This run started from a nanobody, a single-domain antibody fragment, docked against a bacterial nucleotidyltransferase, an enzyme of the family that transfers nucleotides onto acceptor molecules. Structures and outcomes alike were computed: predicted scores, not measured affinities, settled every comparison below. Residues are numbered sequentially along each chain, not by an antibody scheme.

Target sequence: MTPRTLSRDDILAELRRLKPELSRRYGVNRMALFGSFAKGEARPGSDIDVVVELDEPDLFALVHIKEELESALRCSVDIIPYTELMNGFLKARIQREAVYV

Starting binder sequence: QVQLVETGGGLVQAGGSLRLSCAASGNTSSINLMGWYRQAPGKQRELVAAIKRDGSTRYADSVQGRFTISRDNAKNAVYLQMNSLTPEDTAVYFCNARSIDYDTNNKLIGYWGQGTQVTVSS

The predicted pose of the binder on its target:
């Protein structure tokens, strides 16, 4: 038995499928794949990095989004909340590298 | 890094009460959300209750009105008062703390305790 291996395109398809419900339930404004999976550089054991922008900051919502994405993708997901006050280098990397759905 | 130490689990009769405690130590200044999850045999881990530093709370429907979460921000501790316990509350209870790693990658980070067993006999 072999664990499922997710491709970049598989992850993007799942994020696109889930986004409408996450928007309605948790106020997700924008959502993007980031990090090694977005760049096509993922290695075995890589976590899936997902950038989220919420209508209003809400730690409860971020936790729920993480848990729902992990359930759907069957893979560890790191949530990166996007805010205007975040580290400028990271903000620039997200603007350059993230793949929005 | 953050360590979480749980106390207060045990065996109790149905209708009884228990109080769980969890203290966070280490680099705790960034912790904003603390809470409790539980996992019964053969089931997925589920949220029981969570509390923000500002005191706002969330509860699972199954425990609403019976369980009360509270926190002591000065001690970085969280407490779960569990009343009117039933055998369906039997599970390992895990303390959880969350922060955002603003200095590095802005990721939502979670820390977990080792769990404490709660067993409710009928």
């Amino acid at each position: 038995m072999t664990p499922r291996t997710l491709s970049r395109d598989d992850i993007l398809a799942e994020l696109r499928r889930l986004k409408p419900e996450l928007s309605r339930r948790y106020g997700v404004n924008r959502m993007a794949l980031f990090g090694s999976f977005a760049k096509g550089e993922a290695r075995p054991g890589s976590d899936i990095d997902v950038v989220v922008e919420l209508d209003e900051p809400d730690l409860f919502a971020l936790v729920h989004i993480k848990e729902e994405l992990e359930s759907a993708l069957r893979c560890s997901v790191d949530i990166i909340p996007y805010t205007e006050l975040m580290n400028g280098f990271l903000k620039a990397r997200i603007q350059r590298e993230a793949v929005y759905v | 890094q953050v360590q979480l130490v749980e106390t207060g689990g045990g065996l109790v009769q149905a209708g009884g009460s228990l109080r769980l405690s969890c203290a966070a130590s280490g680099n705790t200044s960034s912790i904003n959300l603390m809470g409790w999850y539980r996992q019964a045999p053969g089931k997925q881990r589920e949220l029981v209750a969570a509390i923000k530093r500002d005191g706002s709370t969330r509860y699972a429907d199954s425990v609403q009105g019976r369980f009360t979460i509270s926190r002591d921000n000065a001690k970085n501790a969280v407490y779960l008062q569990m009343n009117s316990l039933t055998p369906e509350d039997t599970a390992v209870y895990f303390c959880n703390a969350r922060s955002i790693d603003y200095d590095t990658n802005n990721k939502l980070i979670g820390y977990w305790g080792q769990g404490t067993q709660v067993t409710v006999s009928s």

In the starting model, the nanobody sat across a target helix (Leu59 to Glu67) and the neighboring strand (Asp78 to Pro81). From CDR1, Asn32 and Leu33 rested on Leu59, and Leu33 also reached Phe60. Ala50, Lys52 and Arg58 of CDR2 gathered around Phe60, while the framework residue Tyr37 hydrogen-bonded to Glu67. CDR3 did the most. Its Arg98 formed a salt bridge with Glu67 and lay against Val63, and its Ile100 touched Leu59 and Pro81. Asn106 hydrogen-bonded to the backbone of Pro81 and met Met86, and Lys107 bridged to both Asp49 and Asp78. Leu108 sat against Leu62 and Val63 while pairing, backbone to backbone, with Ile79.

The first step made two changes in CDR2: alanine 50 to asparagine and arginine 58 to proline. Both old residues lay against the target's Phe60. By the model's reckoning, the double variant was a far weaker binder than the parent, so neither change was kept. Asn50 and Pro58 both still touched Phe60, and Leu33, Gln44 and Leu47 picked up new contacts with Val63, Glu70 and Glu67. However, Leu108 lost its backbone pairing with Ile79, and Ile100 lost Pro81. The loss of that pairing probably mattered, but the blame cannot be divided between the two changes.

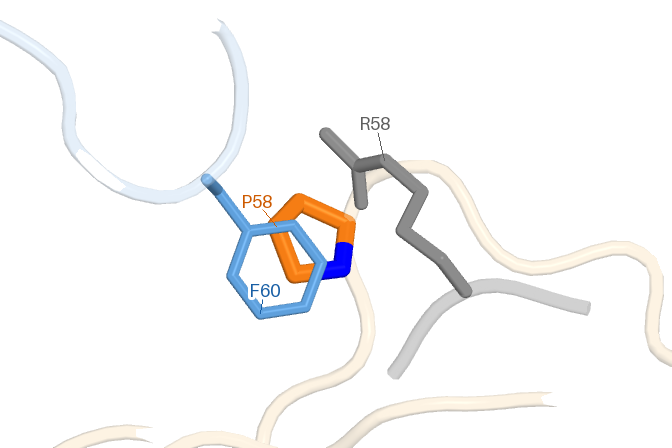
Arginine 58 to proline beside target Phe60, with the old side chain gray, the new one orange, the target residue blue, and the old binder laid onto the new pose. Here and below, any dashes link polar atoms that lie close in one sampled model; only those that persist from model to model count as bonds in the text.

The next step was threonine 57 to proline, also in CDR2, where the threonine only grazed Phe60. The consequences of threonine 57 to proline for binding were these: in the model, binding held, and the parent stayed as it was. Pro57 grazed Phe60 just as lightly, and Asn106 gained a contact with Leu90. A residue at the margin of the interface probably has little to lose.

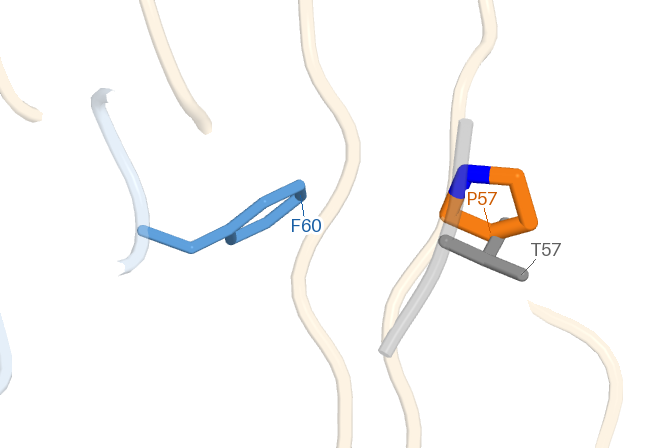
Threonine 57 to proline, with target Phe60.

The following step was in CDR3, arginine 98 to tyrosine. Arg98 lay against Val63 and held a salt bridge with Glu67. With tyrosine 98 in place, predicted binding to the target was stronger than for the parent, and this variant became the new parent. The salt bridge was gone, but Tyr98 touched both Val63 and Lys66. A likely reason is that an aromatic ring suits apolar Val63 better than a charged side chain does, by enough to outweigh the lost bridge.

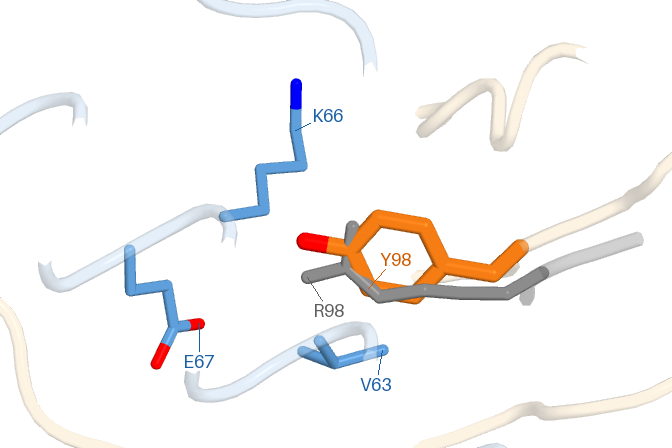
Arginine 98 to tyrosine, with target Val63, Lys66 and Glu67.

With Tyr98 carried forward, the next step was arginine 58 to serine in CDR2, where the arginine lay against Phe60. Benchmarked against the parent, the serine 58 variant ranked equally for predicted binding, and the arginine stayed. Ser58 still touched Phe60. The long, charged side chain was apparently contributing little here that a small polar one could not replace.

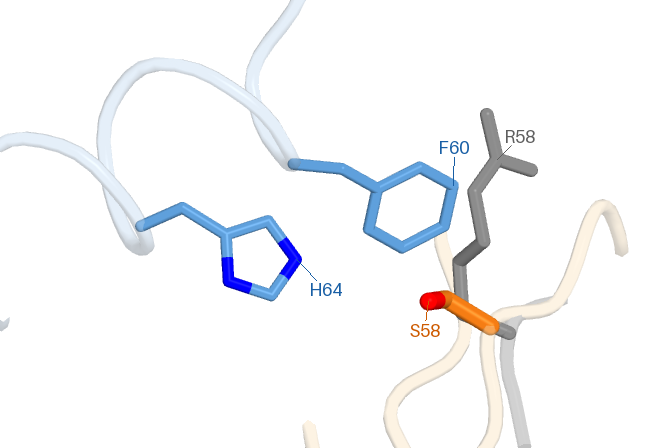
Arginine 58 to serine, with target Phe60 and His64.

The step after that was tyrosine 102 to tryptophan, in CDR3, where the tyrosine made only slight contact with Asn87. The tryptophan 102 variant is predicted to bind about as strongly as the parent, which was left unchanged. Trp102 lay against Pro81, and Leu108 gained a contact with Lys66. The contacts alone do not say why these additions brought no predicted gain.

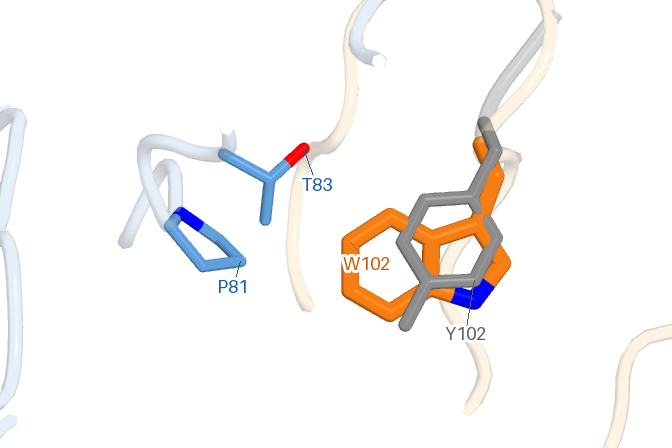
Tyrosine 102 to tryptophan, with target Pro81 and Thr83.

Back in CDR2, serine 56 to threonine was tried at a position that only skirted Phe60. The predicted effect of serine 56 to threonine on binding was neutral, and the serine was retained. Thr56 skirted Phe60 in the same way. The two side chains are both small and carry a hydroxyl, so a similar result is unsurprising.

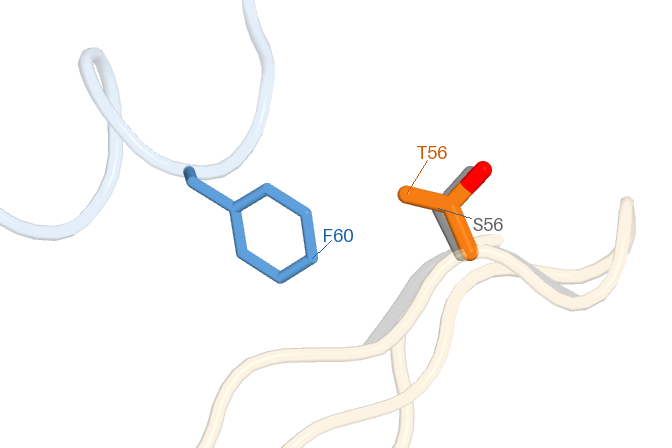
Serine 56 to threonine, with target Phe60.

The next change, leucine 108 to arginine, fell in the middle of the CDR3 contact. In the parent, Leu108 nestled among Leu62, Val63 and Ile79 and shared a backbone-to-backbone hydrogen bond with Ile79. By the model's reckoning, the arginine 108 variant was a far weaker binder than the parent, and the leucine was kept. The modelling could not settle on a reliable placement for this variant, so its contacts cannot be described. A charged side chain is probably a poor match for such an apolar surface.

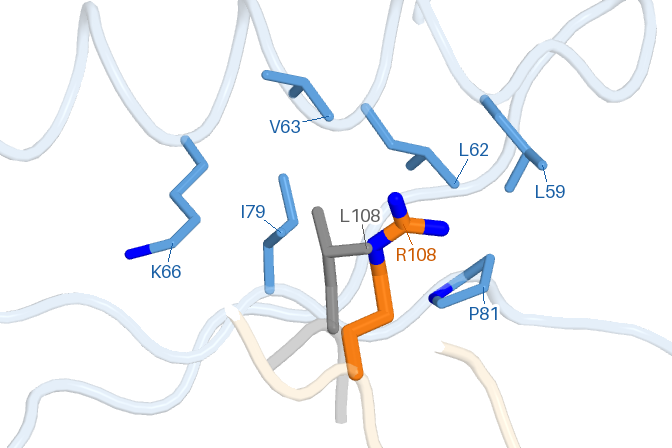
Leucine 108 to arginine, with target Leu59, Leu62, Val63, Lys66, Ile79 and Pro81.

Two neighboring CDR3 changes then came together: threonine 104 to arginine and asparagine 105 to threonine. Thr104 lay at the fringe near Asn87 and Leu90, and Asn105 near Ile80 and Leu90. The consequences of this pair for binding were these: predicted binding improved, and both changes passed into the parent. Yet the visible contacts hardly moved. Arg104 stayed marginally near Leu90, and Thr105 near Ile80 and Leu90. The contacts therefore do not explain the gain, nor does this step show which change earned it.

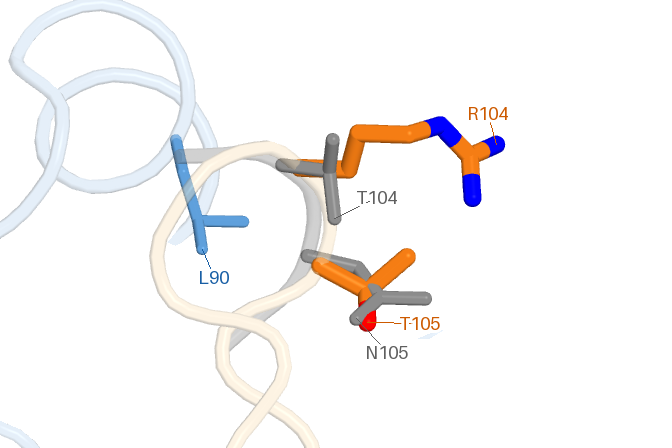
Threonine 104 to arginine and asparagine 105 to threonine, with target Leu90.

One residue further along, the next step was asparagine 106 to threonine. The Asn106 side chain hydrogen-bonded to the backbone of Pro81 and also touched Met86. With threonine 106 in place, predicted binding to the target was weaker than for the parent, so the asparagine stayed. Thr106 kept Met86 and made contact with Pro81, but without the hydrogen bond. Losing that polar link is the likeliest cost.

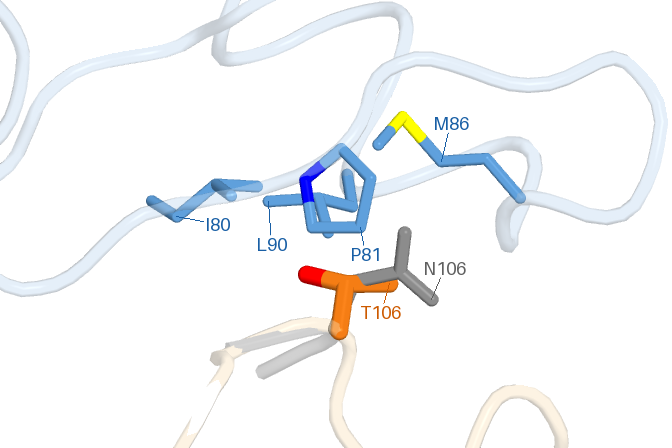
Asparagine 106 to threonine, with target Ile80, Pro81, Met86 and Leu90.

The newly installed Arg104 was then itself varied, arginine 104 to phenylalanine, at a spot that made only faint contact with Leu90. Benchmarked against the parent, the phenylalanine 104 variant ranked level for predicted binding, and the arginine was kept. Phe104 was just as peripheral. Since an uncharged aromatic side chain did as well, a positive charge at 104 does not seem to be essential.

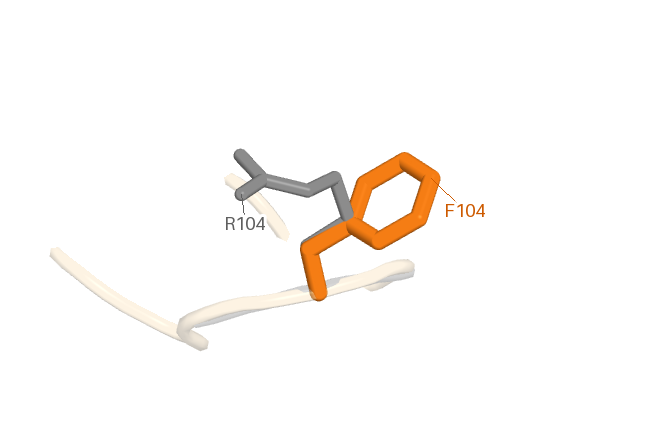
Arginine 104 to phenylalanine, where no target residue is close enough to be drawn.

The next step was lysine 107 to asparagine, also in CDR3. Lys107 formed salt bridges with Asp49 and Asp78 and lay against Asp78 and Ile80. The asparagine 107 variant was predicted to be a weaker binder than the parent, and the lysine was retained. Asn107 still touched Asp78, but both salt bridges and the Ile80 contact were gone, and Ile100 lost Pro81. The shorter, neutral side chain probably failed to replace a positive charge set between two acidic residues.

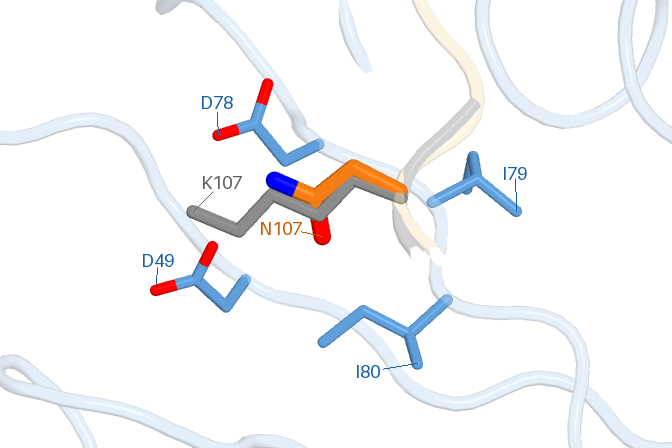
Lysine 107 to asparagine, with target Asp49, Asp78, Ile79 and Ile80.

Position 108 came up again with leucine 108 to tyrosine. The parent's leucine still lay among Leu62, Val63 and Ile79, with its backbone paired to Ile79. The predicted effect of leucine 108 to tyrosine on binding was strongly detrimental, and the leucine stayed. On paper the new residue looked well connected. Tyr108 kept those apolar contacts and the backbone pairing, added Leu59, and hydrogen-bonded through its side chain to the Leu59 backbone. Ile100, however, lost Pro81. The contact list does not account for so large a drop, though the greater bulk of tyrosine may be part of it.

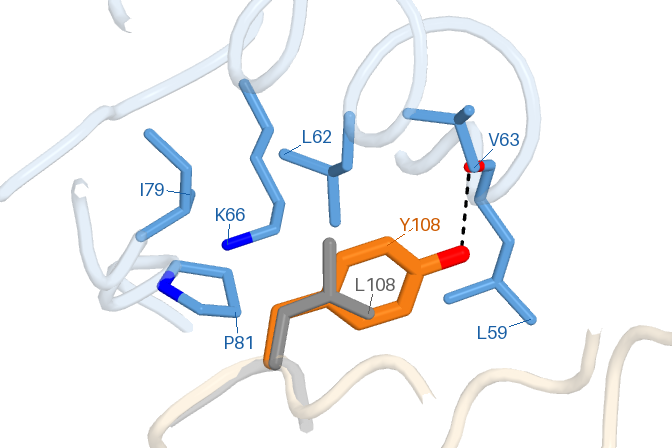
Leucine 108 to tyrosine, with target Leu59, Leu62, Val63, Lys66, Ile79 and Pro81.

CDR2 was next, with arginine 58 to glutamate, a reversal of charge. In the current parent, Arg58 lay against Phe60 and hydrogen-bonded to His64. By the model's reckoning, the glutamate 58 variant was a stronger binder than the parent, and Glu58 was carried forward. It kept the Phe60 contact and the hydrogen bond to His64, and now lay against His64 as well. An acidic side chain is probably a better partner than a basic one for histidine, which can itself carry positive charge.

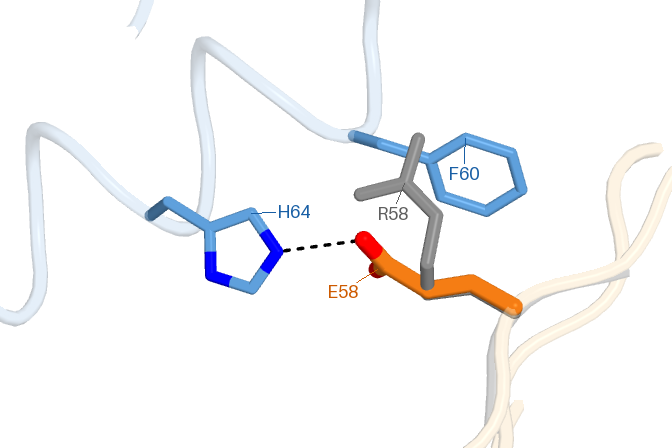
Arginine 58 to glutamate, with target Phe60 and His64.

Two changes followed together: glutamate 58 back to arginine, and aspartate 103 to leucine in CDR3. Glu58 held Phe60 and His64 as just described, while Asp103 only brushed Asn87. The consequences of this pair for binding were these: predicted binding worsened, and the parent kept both of its residues. Arg58 touched Phe60 but no longer His64, and Leu103 brushed Asn87 much as the aspartate had. The lost His64 contacts are a plausible cause, though a contribution from Leu103 cannot be excluded.

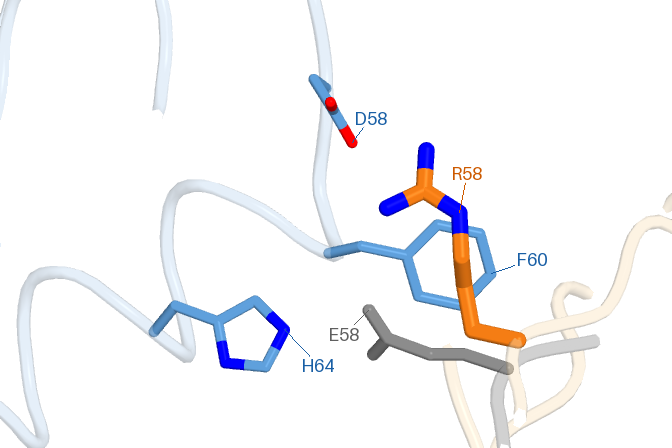
Glutamate 58 to arginine, with target Asp58, Phe60 and His64.

The next step was leucine 108 to serine, at the residue set against Leu62, Val63 and Ile79 and paired through its backbone with Ile79. With serine 108 in place, predicted binding to the target was far weaker than for the parent, and the leucine remained. Ser108 gained several polar links. Its backbone hydrogen-bonded to Lys66 and Asp78, and its side chain to Asp78 and to the backbone of Ile79. In exchange, the contacts with Leu62 and Val63 disappeared. Elsewhere, Leu33 reached Val63, Lys52 reached Leu59 and Tyr98 hydrogen-bonded to Glu67, but Asn106 lost both Pro81 and Met86, and Lys107 lost its bridge to Asp49. A small polar side chain probably could not replace leucine's apolar bulk.

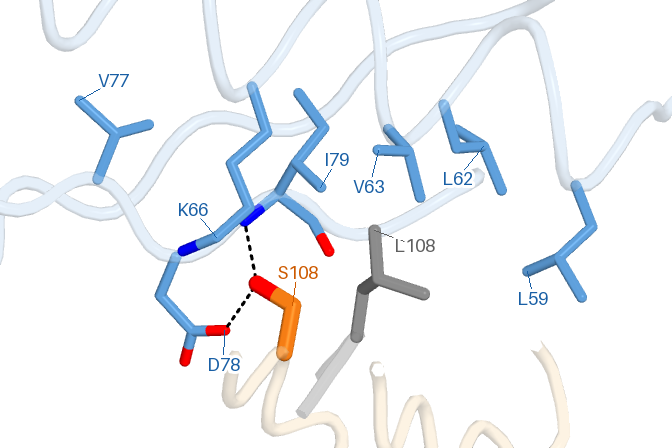
Leucine 108 to serine, with target Leu59, Leu62, Val63, Lys66, Val77, Asp78 and Ile79.

In CDR1, the step was leucine 33 to isoleucine, where the leucine rested on Leu59 and Phe60. Benchmarked against the parent, the isoleucine 33 variant ranked equally for predicted binding, and the leucine was kept. Ile33 touched the same two residues. Both side chains are apolar and equal in size, which probably explains the tie.

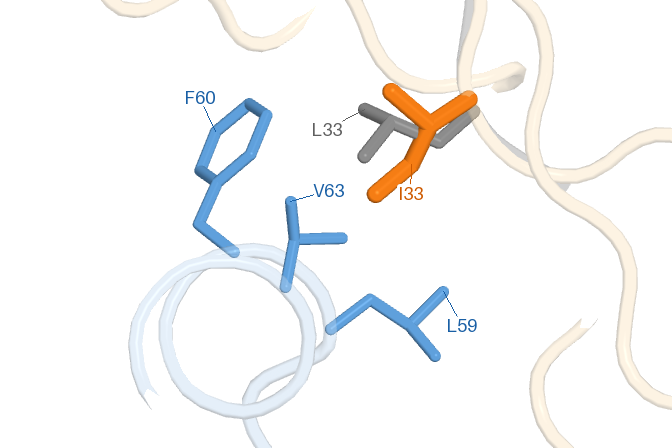
Leucine 33 to isoleucine, with target Leu59, Phe60 and Val63.

The following step was lysine 52 to leucine in CDR2, where the lysine lay against Phe60. The leucine 52 variant is predicted to bind about as strongly as the parent, which was not altered. Leu52 kept Phe60 and added Leu59. The lysine's charge had no partner among the listed contacts, so losing it probably cost little.

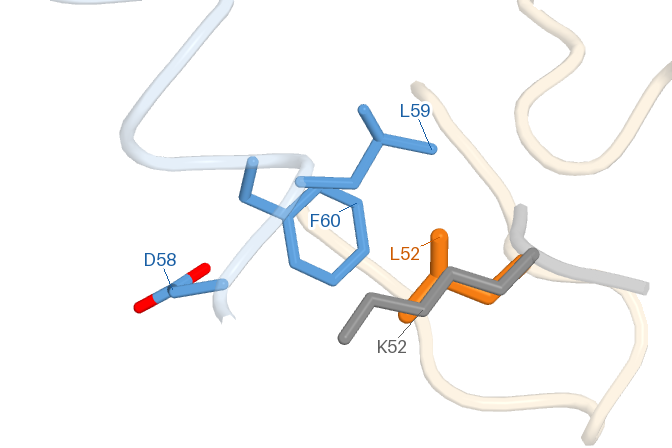
Lysine 52 to leucine, with target Asp58, Leu59 and Phe60.

Position 52 was then varied once more, lysine 52 to alanine, together with tyrosine 102 to arginine in CDR3. Lys52 lay against Phe60, while Tyr102 had no lasting contact with the target in this parent. The predicted effect of the pair on binding was neutral, and neither change was adopted. Ala52 still touched Phe60, and Arg102 made no lasting contact either. Both sites probably tolerate variation, although two opposing effects could also have canceled out.

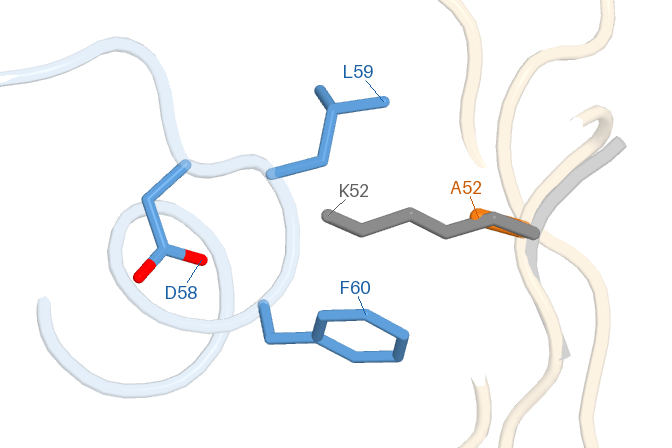
Lysine 52 to alanine, with target Asp58, Leu59 and Phe60.

That was the last step. The best design was therefore the parent carrying Glu58, Tyr98, Arg104 and Thr105, and it was predicted to bind far more strongly than the starting nanobody.

Final binder sequence: QVQLVETGGGLVQAGGSLRLSCAASGNTSSINLMGWYRQAPGKQRELVAAIKRDGSTEYADSVQGRFTISRDNAKNAVYLQMNSLTPEDTAVYFCNAYSIDYDRTNKLIGYWGQGTQVTVSS

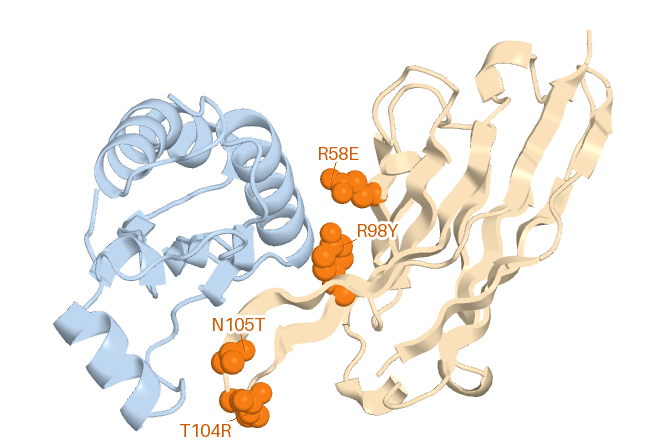
The whole final complex, with the target pale blue, the binder pale orange, and the side chains that differ from the start shown as orange spheres.

Taken together, the predictions favor a binder whose CDR3 fits closely against the target's helix and strand. Position 108 mattered most among those tested. It favors leucine against Leu62, Val63 and Ile79, and arginine, tyrosine and serine there were all predicted to be far worse, so charge, extra bulk and small polar groups are best avoided. Position 107 favors a lysine that can bridge Asp49 and Asp78. Position 106 favors asparagine, whose side chain hydrogen-bonds to the Pro81 backbone.

At 98, tyrosine against Val63 and Lys66 was preferred to arginine, even at the price of a salt bridge. At 58, glutamate beside Phe60 and His64 was preferred to arginine; serine merely matched arginine in an earlier parent. Proline at 58 was tried only alongside Asn50, a pair to avoid even though the culprit is unknown. Arg104 and Thr105 were favored as a pair for reasons the contacts do not reveal, and phenylalanine served equally well at 104.

Position 33 accepts leucine or isoleucine, in keeping with its apolar neighbors Leu59 and Phe60. Positions 52, 56, 57 and 102 tolerated the changes tried, so they offer room for adjusting other properties, with the caution that Ala52 and Arg102 were only seen together. The broader lesson is that adding contacts did not reliably improve predicted binding: Tyr108 and Ser108 both gained them and fell far behind. What the predictions favor is matching the character of each patch, with apolar side chains on the helix's greasy face, a positive charge between the two aspartates, and an acidic group near His64.